A helical protein surface that mixes aromatic and aliphatic side chains with charged ones poses a two-part problem: a binder must cover the nonpolar groups while leaving the polar ones paired or solvated. Here the surface belonged to a prebacteriocin from Lactobacillaceae, and the binder was a nanobody. All structures, and all verdicts on whether an edit strengthened or weakened binding, were computed rather than measured.

Target sequence: MINHGAVKQLLDQLSQAYGDPEVKQSAAAQKMIFASAQELEKSQDCDLVATKLCKEMVLSYWFHQNNFPKALIVLHHQIKSRAIKYDAMAITSMMLTSWF

Starting nanobody: QVQLVESGGGSVQPGESLRLSCQASGRIFFINSMAWYRQAPGKQRELVARIRDSGSTEYGDSAWGRFTISRDNTRNTVYLQMTSLNVEDTAVYYCNGDLVRVSNGGLAYDYWGRGTQVTVSS

Backbone model:
């Protein structure tokens, strides 16, 4: 069963970040957030979208530390628990696969 | 399916006040601005007030000093508080939204409500 409340919550978090003045000045940040919203609408999979977006934000932070919008830091904190849960499940699956 | 629904219109006497509401519903990713326009019979539709995502406002010449636009971001609702109404304010008042939907590839489009009648007569 798709959790419509979680999808709406994540879309709202993405929308809030999208409207931030620092994010509006960064075409890359806006594109990253909007692409995540598109994938979320299509897949309805909050954990997968959060995982991909968190990884992308961490990489962007590494390369652009002095210019990284604070709203993306806030967004990362809002969604990272979904990404951690998804990554843990993926690691467990890889371990099980290697035993067989 | 975006929908803008106006409410609060009606008949009042000169000098009285009205508060219009417009609620935006449907799959909306981001609201760039919401606005009120009005159209009196035989006249062109004109801007009354606009409020942007930043909170900045713009007022048409006929509304300045008498009308106040405000927004409730938690409900995607915009209000128009109209005071000191006169017969020249009689018109259909339309809600307008400059909205981004995921399905539009990030493009913003203008959406319109069906309007609410405001009638000022003695």
């Amino acid at each position: 069963m798709i959790n419509h409340g979680a999808v709406k919550q994540l879309l709202d978090q993405l929308s809030q970040a999208y409207g931030d003045p620092e994010v509006k000045q960064s075409a890359a940040a806006q594109k990253m957030i909007f692409a995540s919203a598109q994938e979320l609408e299509k897949s309805q999979d909050c954990d997968l979208v959060a995982t991909k977006l968190c990884k992308e934000m961490v990489l962007s932070y590494w390369f652009h530390q002095n210019n990284f919008p604070k709203a993306l830091i806030v967004l990362h904190h809002q969604i990272k628990s979904r990404a951690i849960k998804y990554d843990a499940m993926a690691i467990t699956s890889m371990m099980l696969t290697s035993w067989f | 399916q975006v929908q803008l629904v106006e409410s609060g219109g009606g008949s009042v006497q000169p000098g009285e006040s009205l508060r219009l509401s417009c609620q935006a519903s449907g799959r909306i990713f981001f609201i760039n601005s919401m606005a009120w326009y009005r159209q009196a019979p035989g006249k062109q539709r004109e801007l009354v007030a606009r409020i942007r995502d930043s909170g900045s406002t713009e007022y048409g010449d006929s509304a300045w000093g008498r009308f106040t636009i405000s927004r409730d971001n938690t409900r995607n609702t915009v209000y128009l508080q109209m005071t000191s109404l006169n017969v020249e304010d009689t018109a259909v008042y339309y809600c307008n939204g400059d909205l981004v939907r995921v399905s539009n590839g990030g493009l913003a489009y203008d959406y319109w409500g069906r309007g609410t009648q405001v009638t000022v007569s003695s």

Numbering runs sequentially along each chain, without an antibody scheme. The starting nanobody was the first reference, and any variant that came out ahead replaced it.

Round 1 combined F30H in CDR1 with V102I in CDR3. F30 had rested on target Y18 and G19, and V102 on target A37, Q38 and E41. The pair was predicted to be beneficial and was carried forward. H30 still met Y18 and added hydrogen bonds to the side chain and backbone of target S15, while I102 kept the valine's partners. The new polar bonds or the larger aliphatic group could explain the gain.

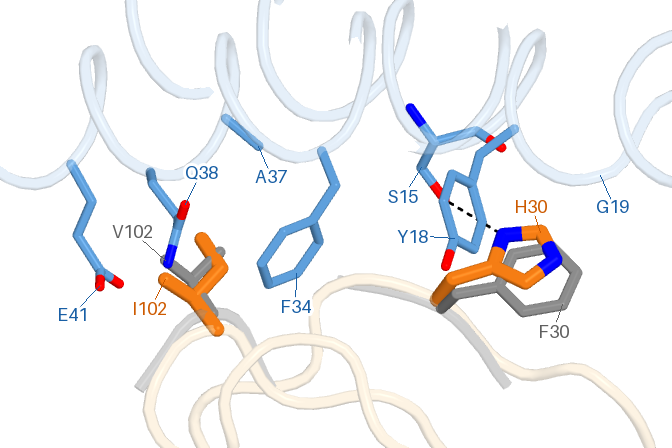
F30H and V102I near target S15, Y18, G19, A37, Q38 and E41, with old side chains gray, new ones orange and target residues blue. The close-ups each come from a single predicted structure, whose polar contacts are dashed; the text counts only contacts that most of the models share.

Round 2 introduced H30M, D53Q, G105W and G106V. H30 had bonded to target S15, D53 in CDR2 had formed a salt bridge with target K24, and both CDR3 glycines had grazed target F34. A large predicted loss followed, with no reliable binding orientation. Lost polar pairings or crowding at the glycine positions may have contributed.

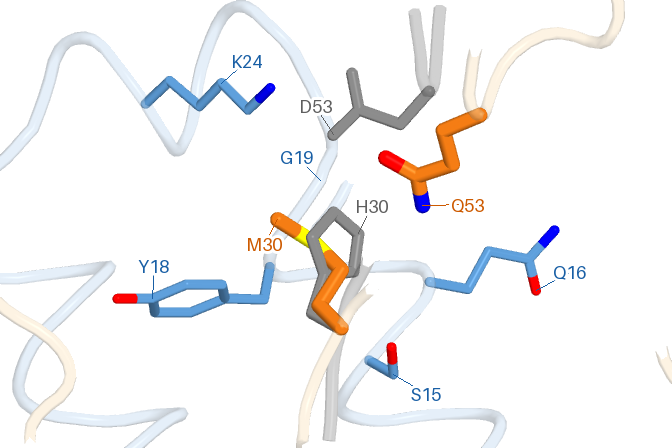
H30M and D53Q beside target S15, Y18, G19 and K24.

Round 3 paired F29L with H30F. Next to the S15-bonded histidine, binder F29 had nestled among target L14, S15, Y18, F34 and A37, with a backbone hydrogen bond to S15. The variant came out far behind in the prediction and could not be placed with confidence. Because the starting design had accommodated F30, the smaller, nonaromatic L29 was the likelier cause.

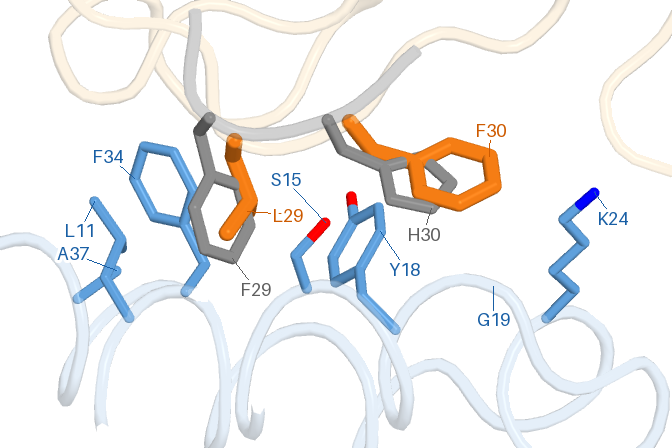
F29L and H30F with target S15, Y18, F34 and A37.

In round 4, F29N and V100T altered two binder residues that had both lain against target F34. These edits were predicted to be strongly deleterious, and no dependable complex emerged. Both put polar groups where hydrocarbon had been, probably a poor match for this nonpolar patch.

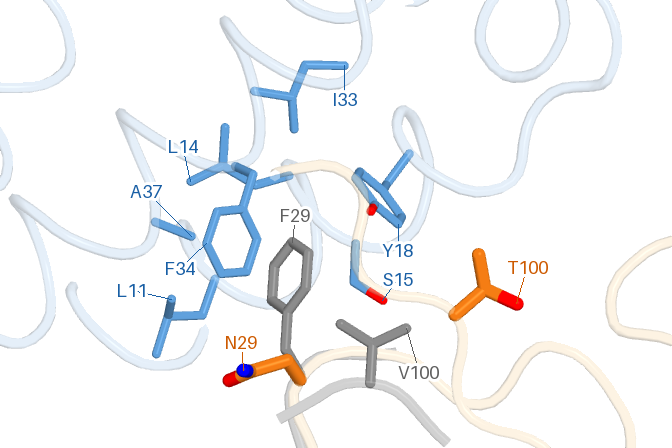
F29N and V100T, overlaid on the reference pose, near target L14, Y18, F34 and A37.

Round 5 tested F29W, N32F and I102V. F29 had occupied the patch around target F34, N32 had brushed target K24, and I102 had covered target A37, Q38 and E41. The predicted loss was large, and the binding geometry was uncertain. Tryptophan may have been too bulky, although the other edits prevented a firm assignment.

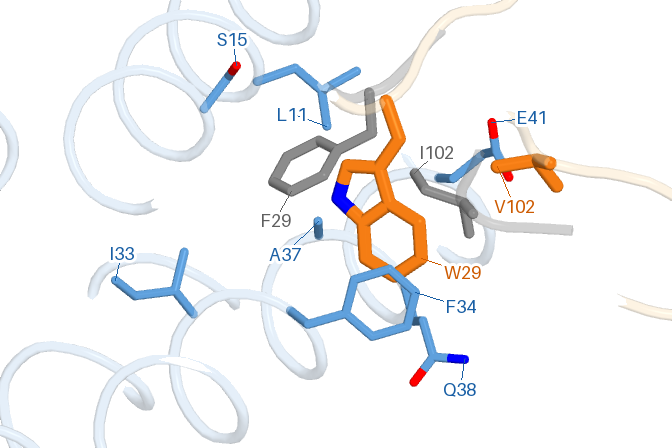
F29W and I102V, placed on the reference pose, with target S15, F34, A37, Q38 and E41.

Round 6 made F29R and D53G, at the ring beside target Y18 and F34 and the carboxylate paired with target K24. The design fell far behind in the prediction, without a credible placement. A charge in the nonpolar patch and a missing salt bridge were both plausible causes.

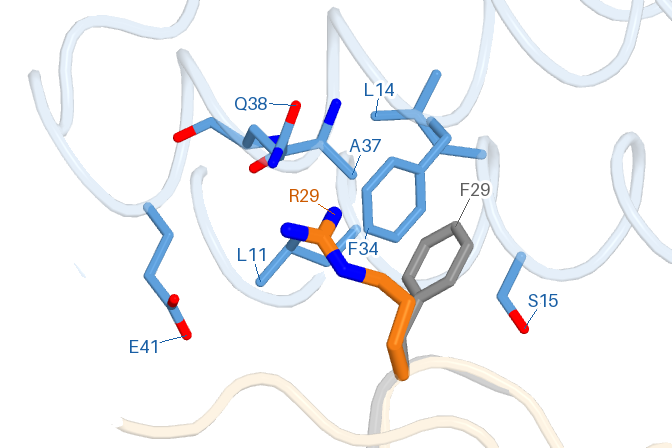
F29R, superimposed on the reference pose, among target L14, S15, F34 and A37.

Round 7 added R101S to the reversions H30F and I102V. R101 had only skimmed target F34, whereas H30 had bonded to target S15 and I102 had lain across target A37, Q38 and E41. The combination was predicted to be deleterious. F30 returned to target Y18 and G19 without the S15 bonds, S101 stayed marginal, and V102 met A37 and E41 with a backbone hydrogen bond to Q38. Undoing round 1 probably accounted for the loss, though R101S was not isolated.

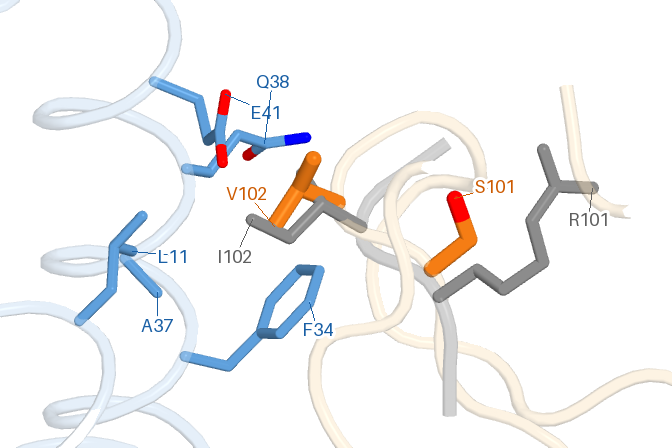
I102V and R101S near target F34, A37, Q38 and E41.

Round 8 applied D53I, G105F and G106I to the partner of target K24 and the two glycines bordering target F34. The result was a large predicted loss with no trustworthy interface. As in round 2, removal of the salt bridge could not be separated from added bulk in CDR3.

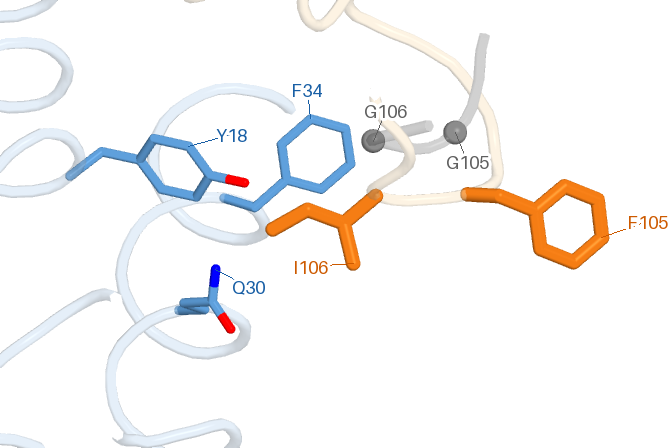
G105F and G106I beside target Y18, Q30 and F34.

Round 9 comprised I28F, H30I, R101S and I102V. I28 had lacked a steady contact, while the other three had respectively bonded to target S15, grazed target F34 and covered the area around target Q38. This variant came out far behind in the prediction. The nanobody shifted, with F28 taking the patch formerly held by binder F29, and I30 and V102 meeting target F34. Binder R27 gained bonds to target L11 and D12, while F29 lost target L14 and S15 and bonded through its backbone to target Y18. The new contacts apparently did not compensate for those displaced.

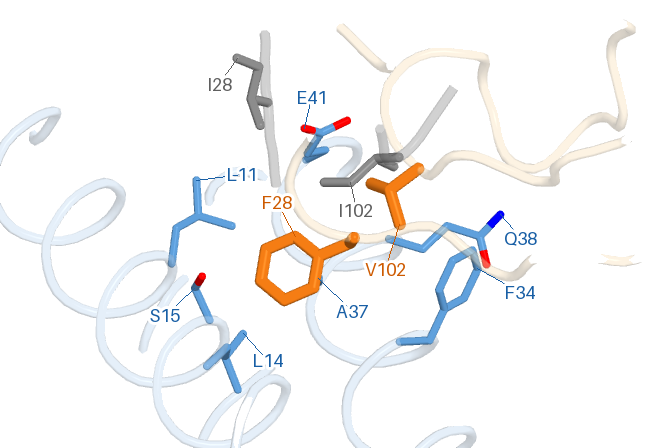
I28F and I102V with target L14, S15, F34, A37 and Q38.

Round 10 introduced R27L, I102L and G105L. In this reference, R27 had only lightly contacted target E41, I102 had rested on target A37, Q38 and E41, and G105 had skimmed target F34. The set was predicted to be strongly deleterious. No reliable complex was obtained, so contacts could not identify the cause.

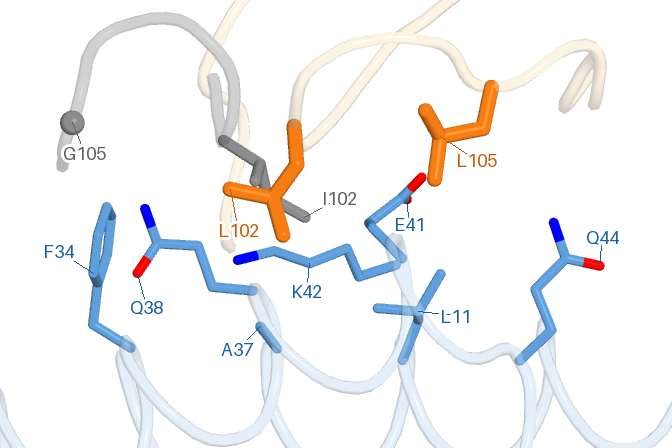
I102L and G105L near target F34, A37, Q38 and E41.

Round 11 made L99I, N104S, G106W and Y109E in CDR3. Only G106 had reached the target, glancing off Y18 and F34. The variant came out ahead in the prediction, and all four edits entered the reference. W106 spread over target A27, Q30, K31 and F34 and made a backbone hydrogen bond to Y18, which binder V100 now also contacted. S104 grazed target F34 and Q38, while I99 and E109 made no steady contact. The broad indole surface was the most plausible contributor, but it was not tested alone.

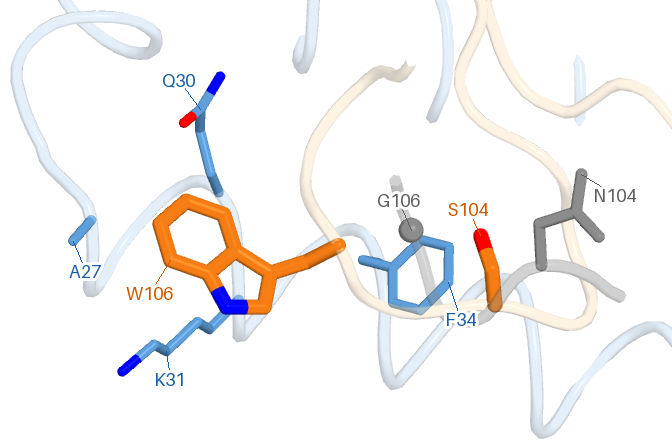
G106W and N104S with target A27, Q30, K31 and F34.

Round 12 tested R27N, S104H and W106K. R27 had formed a salt bridge with target E41, S104 had brushed target F34 and Q38, and W106 had covered the surface around target K31. A predicted loss resulted. N27, H104 and K106 retained only faint contact with E41, Q38 and F34, respectively. Lysine probably replaced the flat ring poorly, especially near another lysine, and the lost salt bridge may have added to the cost.

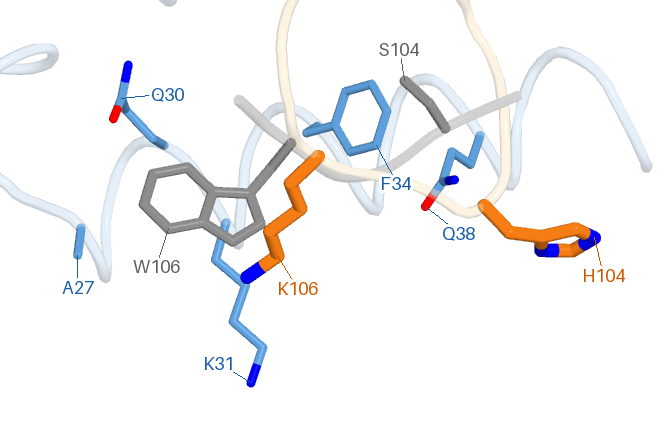
W106K and S104H beside target A27, Q30, K31, F34 and Q38.

Round 13 combined R27K, F29R, V100I and L107I. R27 had paired with target E41, F29 and V100 had pressed against target Y18 and F34, and L107 had just reached Y18. The design came out far behind in the prediction, with its orientation unresolved. F29R, the least conservative edit and one shared with round 6, was the leading suspect.

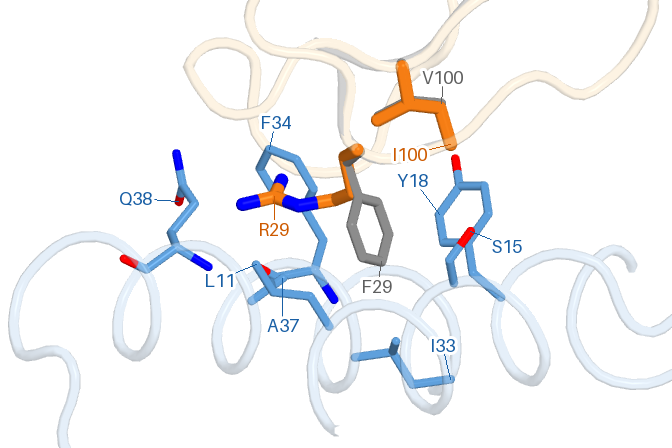
F29R and V100I, laid onto the reference pose, near target S15, Y18, F34 and A37.

Round 14 paired D98E with G105D. D98 had made no steady target contact, and G105 had grazed target F34. The edits were predicted to be strongly deleterious and left no convincing complex. Those sparse contacts did not explain the loss, although a change in CDR3 shape was possible.

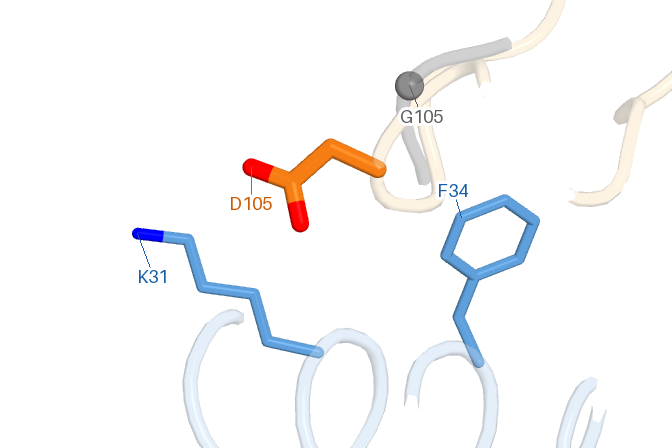
G105D, overlaid on the reference pose, beside target K31 and F34.

Round 15 introduced R101D, S104R and G105D. All three old residues had lightly touched target F34, and S104 also target Q38. This set produced a predicted gain and became the reference. The contacts remained just as marginal and offered no explanation, though the redistributed charge may have helped. Since D105 was accommodated here, the loss in round 14 more likely reflected D98E or the different neighboring residues.

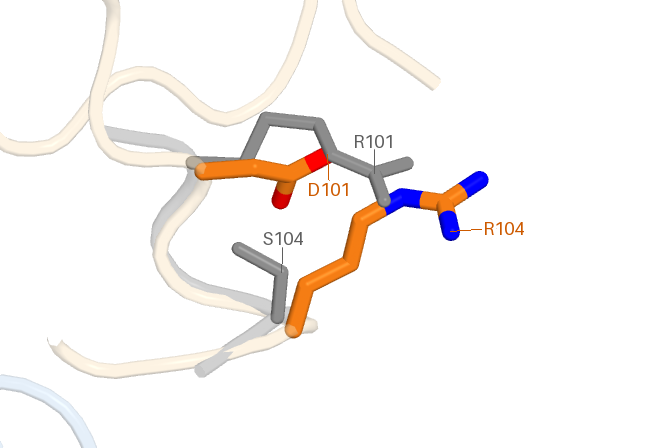
S104R and R101D, with no target residue close enough to be drawn.

Round 16 made N32Y, D53S, D101Q and D105F. N32 had skimmed target Y18 and K24, D53 had paired with K24, and the other two aspartates had bordered target F34. The predicted loss was large, and the nanobody could not be positioned reliably. Removal of the salt bridge was again a plausible cause, as was the added aromatic bulk.

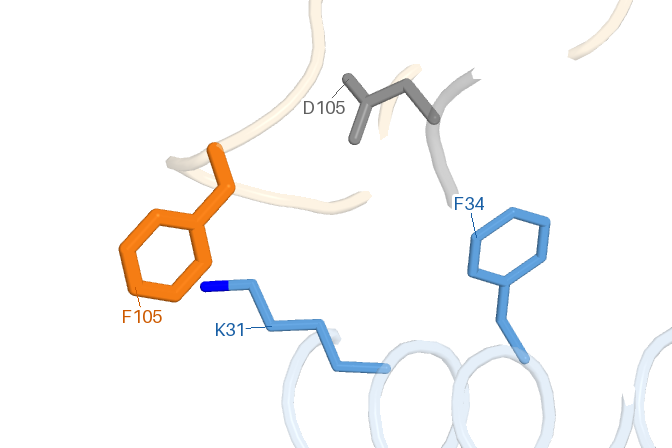
D105F, placed on the reference pose, near target K31 and F34.

The best design was that of round 15, which came out far ahead of the start in the prediction and had a confidently modelled interface. It carried F30H, L99I, R101D, V102I, N104R, G105D, G106W and Y109E.

Final nanobody: QVQLVESGGGSVQPGESLRLSCQASGRIFHINSMAWYRQAPGKQRELVARIRDSGSTEYGDSAWGRFTISRDNTRNTVYLQMTSLNVEDTAVYYCNGDIVDISRDWLAEDYWGRGTQVTVSS

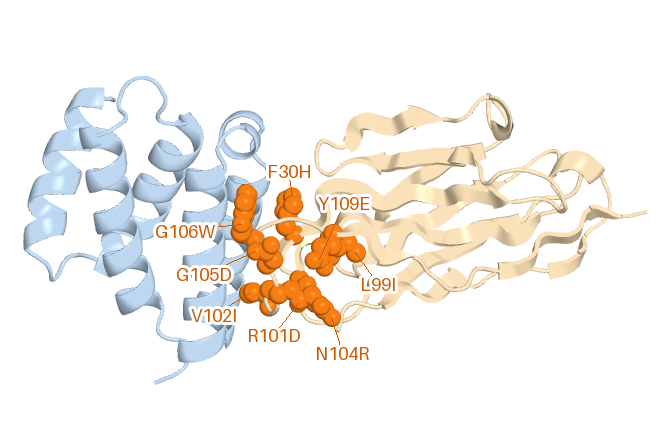
The final complex, with the target pale blue, the binder pale orange and side chains that differ from the start shown as orange spheres.

Overall, the predictions favored nonpolar coverage around target Y18, F34 and A37, bordered by specific polar pairs. At the center were the binder's phenylalanine at 29 and branched aliphatic residues, valine at 100 and isoleucine at 102. A broad aromatic at 106, tryptophan, extended the coverage toward target A27, Q30 and K31. Around these, the favored design used histidine at 30 to hydrogen-bond with target S15, aspartate at 53 to pair with target K24, and arginine at 27 to pair with target E41. The peripheral binder positions 101, 104 and 105 accepted charged residues.

The predictions disfavored every variant that replaced binder F29 or D53 or put a large hydrophobic residue at 105, as well as those with an aromatic at 28 or 32, glutamate at 98 or lysine at 106. Because edits always came in groups, these position-by-position preferences remained inferences.